User: What surface of the target, a bacterial adenylyl-sulfate kinase, does this minibinder cover?

Target: MANLIWITGLSGSGKTTIGYEVFKHIKESQKDTVFLDGDTFRDILGNDLGHKLEDRLENARRIHRMCKFLISQDINVICATMSLYSEIHDLNRKMIENYFEIFIECSMDELIRRDQKGLYSQAINGERNDVVGINLVFDKPSDCDLIIENNTKEYLNVKVQNILNLIGETNETR

Starting binder: QSREETLANARRFFEGALEALADEDDDLFGEGMDEEDEDRVIIVIMDLLEQLGYDEVLDEEQREARGMVRNFVRRFRARRQ

The predicted pose of the binder on its target:
């Protein structure tokens, strides 16, 4: 009955903004609903982990386990996270019945232009070597339920409504 | 939702969280927790309670819930010897 809504994308893609708006809409009618922010999760439950690929995979596994626990308690979860790993997406799909996977796609040119917290410029200038999409590889979702192009910050309501429509259509057919 | 229904849901959530922390087959972290891990889990549990609205209805229960989770995590650590 509870839904896992996994909203993923690179840093600066707008996944958290879109995810939080989706959360607000669902929370209005379904009070047993939480928003799980991957950055906050990492700051609290992943702060023992480094920034190498294996550390990022372990953090993603911890996020999966938290989501699975919350779903088992009949709590809807909107999870906004970078965790762009097919292993984790496959595990979510296998273990969580009502799993919705949304990829927030933002071009590298636009991510560099936004340069959230100087992240991309620091990676390009060689000041850091741990930036996913520049220094580290990721798995672009091939089996996600919806792709939202977010190369402009305009039309937020339409982007959010497309996600809500996906979830509503699936719930109605069940 | 009524206050009684909210209280019942809060208790069910706490009991489920306590069981999940002790469940060897579905362990939240996969491997053992130290004292710092316990504190981090408590912080996350309290954030989730706030989102679910339990802290507004259960001001006195919010304090008890923190104590319950912290005591459980401490007992869980002791059992892993």
């Amino acid at each position: 009955m509870a839904n896992l809504i996994w909203i993923t994308g690179l840093s600066g893609s707008g996944k958290t903004t879109i995810g939080y708006e989706v959360f607000k809409h669902i929370k209005e009618s379904q009070k047993d609903t939480v928003f799980l922010d991957g950055d906050t999760f990492r700051d609290i439950l992943g702060n023992d982990l480094g920034h190498k690929l294996e550390d990022r995979l372990e953090n993603a596994r911890r996020i999966h386990r938290m989501c699975k626990f919350l779903i088992s308690q009949d709590i809807n979860v909107i999870c906004a996270t970078m965790s762009l790993y097919s292993e984790i997406h496959d595990l979510n799909r296998k273990m969580i019945e009502n799993y919705f996977e949304i990829f927030i796609e933002c071009s590298m040119d636009e991510l560099i232009r936004r340069d959230q917290k100087g992240l991309y410029s620091q990676a390009i200038n060689g000041e850091r070597n741990d930036v996913v999409g520049i220094n580290l590889v990721f798995d672009k979702p091939s089996d996600c339920d919806l792709i939202i192009e977010n190369n402009t910050k305009e039309y937020l309501n339409v982007k959010v409504q497309n996600i809500l429509n996906l979830i509503g259509e699936t719930n109605e057919t069940r | 939702q009524s206050r009684e229904e909210t209280l019942a849901n809060a208790r069910r959530f706490f009991e489920g969280a306590l069981e999940a922390l002790a469940d060897e087959d579905d362990d939240l972290f996969g491997e053992g927790m130290d004292e710092e891990d316990e504190d981090r889990v408590i912080i996350v549990i309290m954030d989730l309670l706030e989102q679910l609205g339990y802290d507004e209805v259960l001001d006195e229960e919010q304090r008890e819930a923190r104590g319950m989770v912290r005591n459980f995590v401490r007992r869980f650590r002791a059992r892993r010897q």

Expert: It covers a largely hydrophobic patch of helices and an adjoining strand, including the target's Val34, Ile44, Leu45, Met66, Phe69 and Leu70, with Arg62 and Arg65 alongside. All structures and binding effects here are computed, and none is measured.

User: If we make R40A and Q51Y, do we lose affinity?

Expert: Yes, predicted affinity falls sharply. In the binder's second helix, Arg40 hydrogen-bonds to the target's Ile44 and Asn47 and pairs with Asp48, while Gln51 hydrogen-bonds to Lys27 and the Phe35 backbone. The candidate has no reliable docked structure, and either mutation could be responsible.

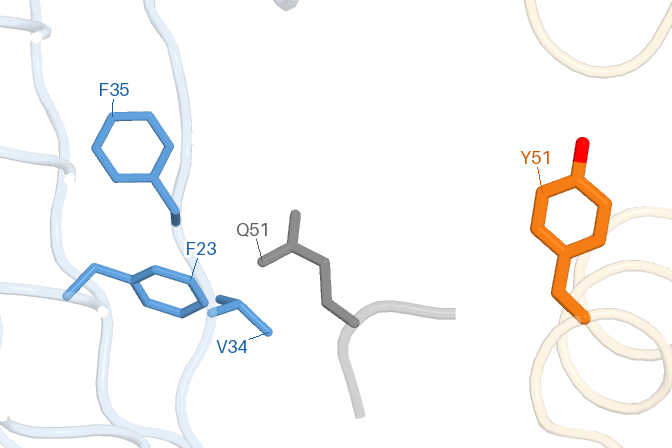
Q51Y overlaid on the parent pose near Phe23, Val34 and Phe35, with the old side chain gray, the new orange and target residues blue. These views use one predicted model apiece and draw its polar contacts as dashes; the description keeps to bonds found in a majority of the models.

User: I'm planning to introduce I43F and Q51M. What happens to binding?

Expert: Predicted binding drops steeply, with no dependable pose. The binder's Ile43 originally rests against the target's Ile44. Phenylalanine may crowd that spot, and methionine lacks glutamine's hydrogen-bonding amide, but the effects can't be separated.

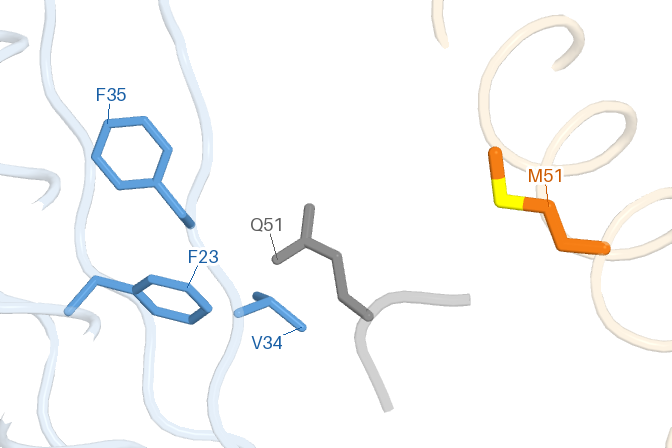
Q51M overlaid on the parent pose near the target's Phe23, Val34 and Phe35.

User: Does binding get worse or better with F29S and Q51I?

Expert: Much worse, most likely, and the complex can't be modelled convincingly. Serine removes the binder loop's aromatic ring from the target's Leu45 and Arg62, while isoleucine removes the amide at 51. Either loss might matter.

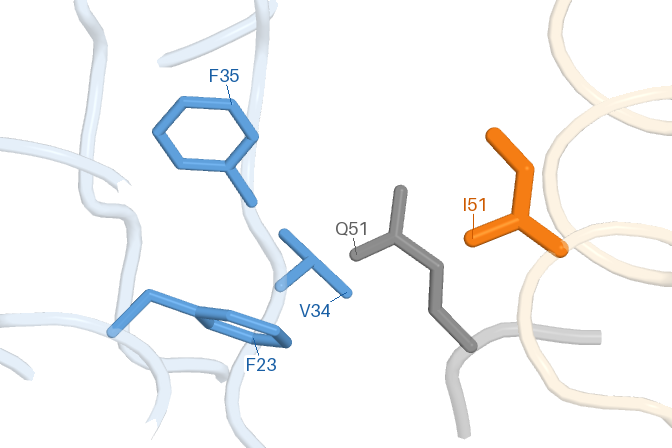
Q51I overlaid on the parent pose near the target's Phe23, Val34 and Phe35.

User: Would R40E with Q51H be considered affinity-maturing?

Expert: No, the pair is predicted to erode affinity badly, leaving no trustworthy pose. Glutamate could repel the target's Asp48, formerly Arg40's partner, and histidine may not reproduce glutamine's hydrogen bonding.

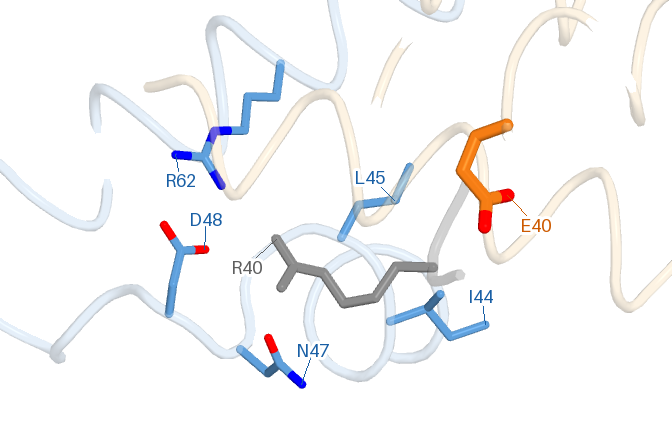
R40E overlaid on the parent pose near the target's Ile44, Asn47, Asp48 and Arg62.

User: Evaluate G16S with D27P against the parent sequence.

Expert: This candidate probably outperforms it. In the binder's first helix, Ser16 sits against the target's Phe69, which glycine only grazed. In the loop, Pro27 makes a backbone hydrogen bond to the target's Arg65, which aspartate hardly reached. Binder Asp26 gains a salt bridge to Arg65, though Leu28 loses contacts. Neither mutation can take sole credit, and both enter the parent sequence.

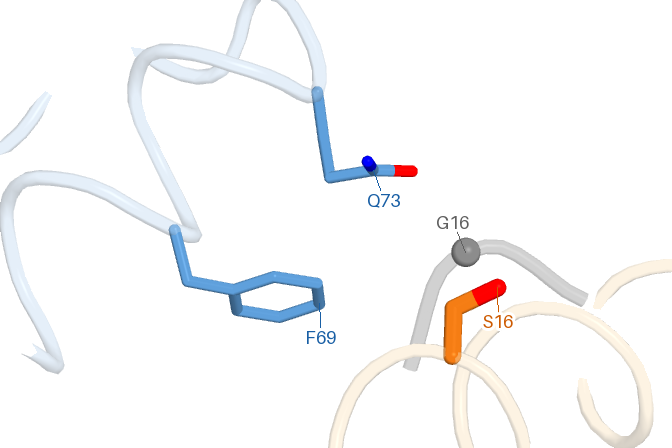
G16S beside the target's Phe69 and Gln73.

User: I only have budget for improvements. Does P27W with Q51Y qualify?

Expert: It doesn't; expected binding goes far down, with no credible pose. Tryptophan may disturb the loop's backbone bond to the target's Arg65, and tyrosine may fit poorly by Val34 and Phe35. Every replacement of binder Gln51 has fared badly, though always alongside another mutation.

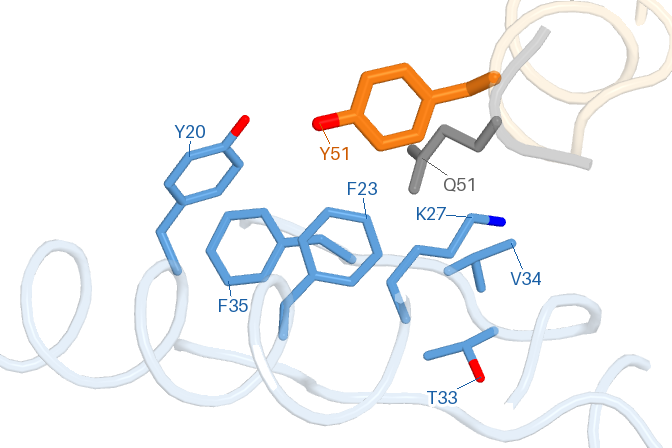
Q51Y overlaid on the parent pose near the target's Phe23, Lys27, Val34 and Phe35.

User: If we make D26N and L52N, do we lose affinity?

Expert: Yes, the predicted loss is large, and the binder's placement becomes uncertain. Asn26 lacks the charge that paired with the target's Arg65. Asn52 puts a polar group where leucine touched the target's Asp32, Val34 and Ile75. Both are plausible costs.

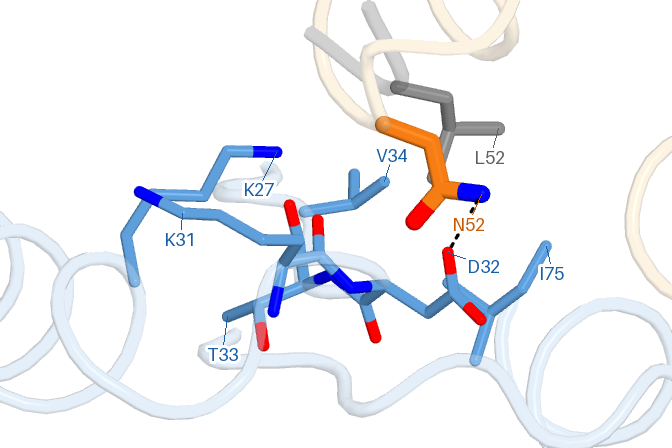
L52N near the target's Asp32, Val34 and Ile75.

User: I'm planning to introduce L48K. What happens to binding?

Expert: Computed binding decreases greatly, and no convincing pose remains. Leu48, in the binder's second helix, nestles against the target's Val34 and Leu70. Lysine probably forces a charge into this greasy site.

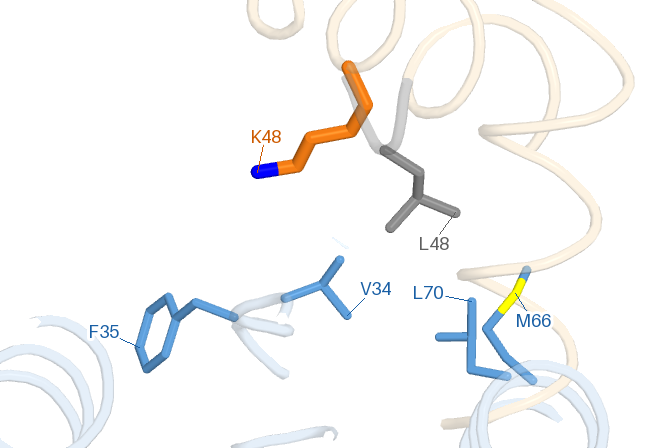
L48K overlaid on the parent pose near the target's Val34, Met66 and Leu70.

User: Is binding worse or better with P27N?

Expert: Better, most likely. Asn27 only brushes the target's Arg65, giving up proline's backbone bond, and binder Asp26 loses its salt bridge. However, binder Leu21 reaches the target's Phe69, and Leu28 regains Arg65 and Met66. The benefit may come from the loop resettling. Asn27 joins the parent sequence.

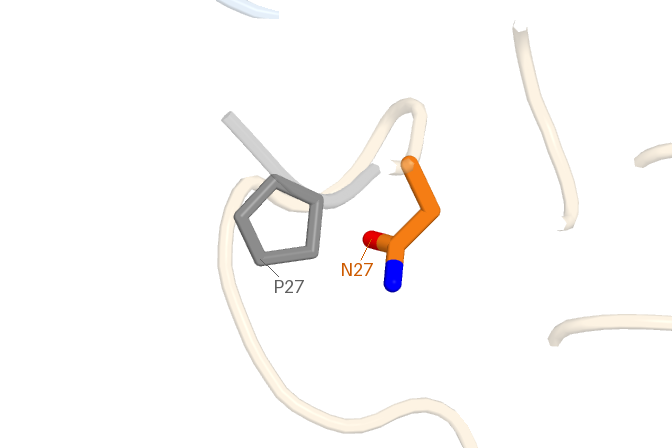
P27N, with no target residue close enough to draw.

User: Would A20M be an affinity-maturing mutation?

Expert: No, it lowers predicted affinity. Methionine touches the target's Phe69, as alanine did from the first helix. Some contacts appear elsewhere, but binder Leu21 loses the target's Met66 and Phe69, and Val44 loses Met66. The longer side chain may displace its neighbours.

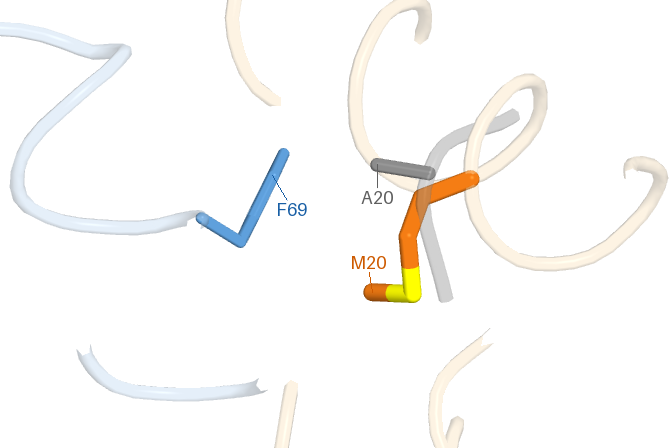
A20M beside the target's Phe69.

User: How does R80L compare with the parent sequence?

Expert: It probably outperforms it by a wide margin. Arg80, in the binder's third helix, forms a salt bridge with the target's Asp43, whereas leucine makes no lasting target contact. The pose shifts: binder Ala20 and Leu21 gain backbone hydrogen bonds to the target's Arg65, and Leu21 trades Phe69 for Leu45. Losing the bridge may permit better seating, though the contacts don't settle why. R80L is carried forward.

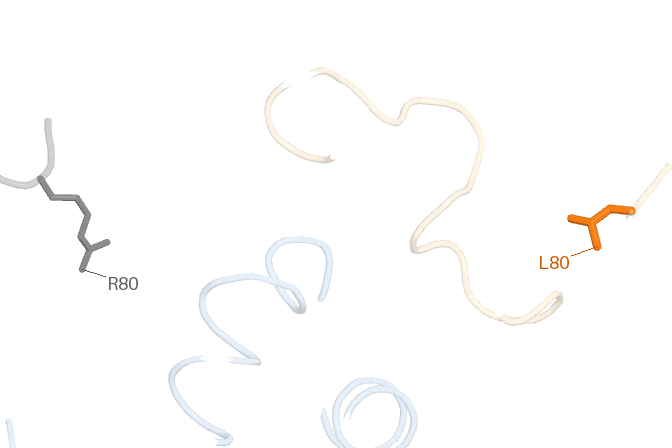
R80L, with the old binder overlaid on the new pose and no target residue close enough to draw.

User: My budget covers only binding gains. Does V44L qualify?

Expert: It doesn't; predicted binding falls a long way. Val44, in the binder's second helix, fits against the target's Phe41, Ile44 and Leu45. Leucine keeps these and adds Met66, but binder Ala20 and Leu21 lose their bonds to Arg65. The extra bulk may unseat the first helix.

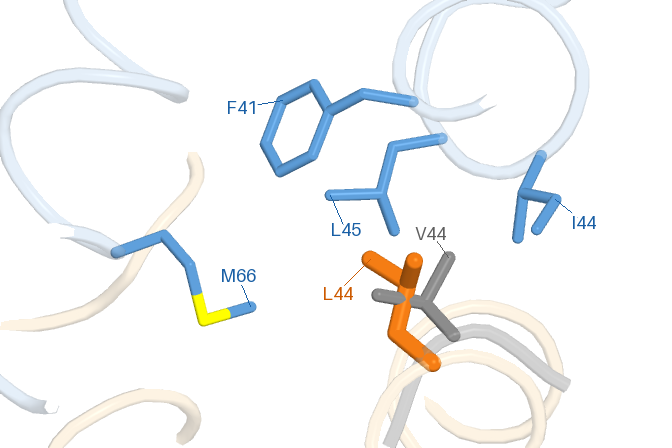
V44L among the target's Phe41, Ile44, Leu45 and Met66.

User: If we make A17D, do we lose affinity?

Expert: Yes, modelled affinity drops heavily. Binder Ala17 lies against the target's Phe69, while aspartate holds no stable contact. The pose moves, and binder Ser16 loses Phe69 too. A carboxylate probably suits that aromatic surface poorly.

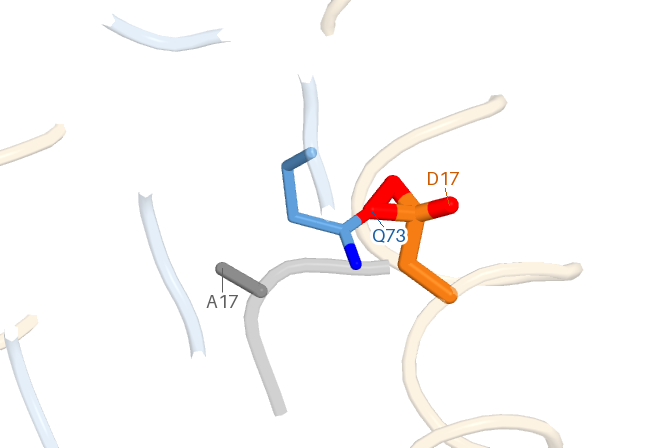
A17D near the target's Gln73, with the old binder overlaid on the new pose.

User: I'm planning to introduce V44F. What happens to binding?

Expert: It is predicted to decrease substantially. The ring keeps valine's contacts and adds the target's Leu36 and Met66, yet binder Ala20 and Leu21 again lose their bonds to Arg65. As with leucine, a bigger side chain seems to cost more than its contacts return.

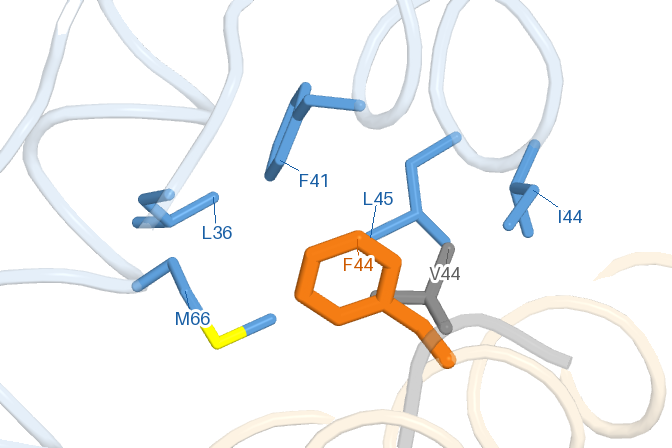
V44F among the target's Leu36, Phe41, Ile44, Leu45 and Met66.

User: Does binding get worse or better with D26F?

Expert: Far worse, most likely. In the current parent, the binder loop's Asp26 forms salt bridges with the target's Arg62 and Arg65, despite nearby Glu58. Phenylalanine loses both and meets Phe69 instead as the pose shifts. This suggests the charge matters, consistent with the candidate containing D26N.

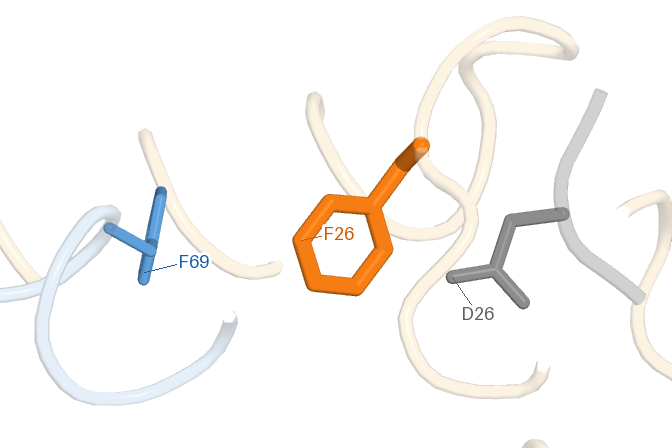
D26F near the target's Phe69, with the old binder overlaid on the new pose.

User: Which design is best overall?

Expert: The one carrying G16S, D27N and R80L. It is predicted to bind far better than the start, with a confidently modelled interface.

Final binder: QSREETLANARRFFESALEALADEDDNLFGEGMDEEDEDRVIIVIMDLLEQLGYDEVLDEEQREARGMVRNFVRRFRARLQ

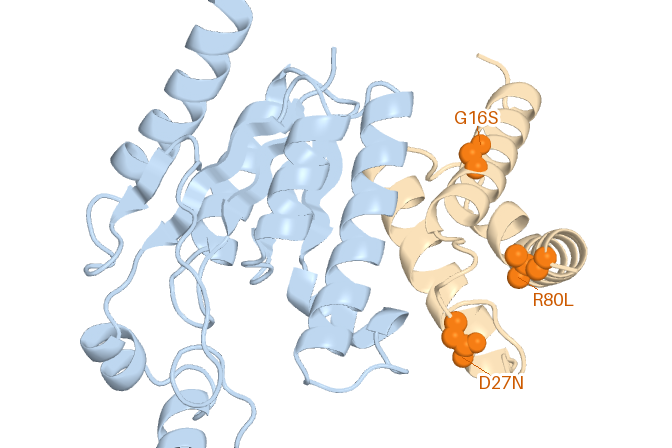
The final complex, with the target pale blue, the binder pale orange and side chains that differ from the start as orange spheres.

User: What does this target want from a binder?

Expert: The predictions favor a close-fitting hydrophobic face with polar anchors around it. Small residues at binder positions 16, 17 and 20, together with Phe13, cover the target's Phe69. Binder Val44 suits the target's Phe41, Ile44 and Leu45, while leucines at 48 and 52 cover Val34 and its neighbours.

For anchors, they favor binder Asp26 against the target's Arg62 and Arg65, plus backbone bonds from positions 20 and 21 to Arg65. Asparagine at 27 and leucine at 80 appear to help indirectly. Binder Gln51 and Arg40 look worth keeping, though neither is changed alone.

They disfavor charge at binder positions 17 and 48, extra bulk at 20 and 44, and removing the charge at 26.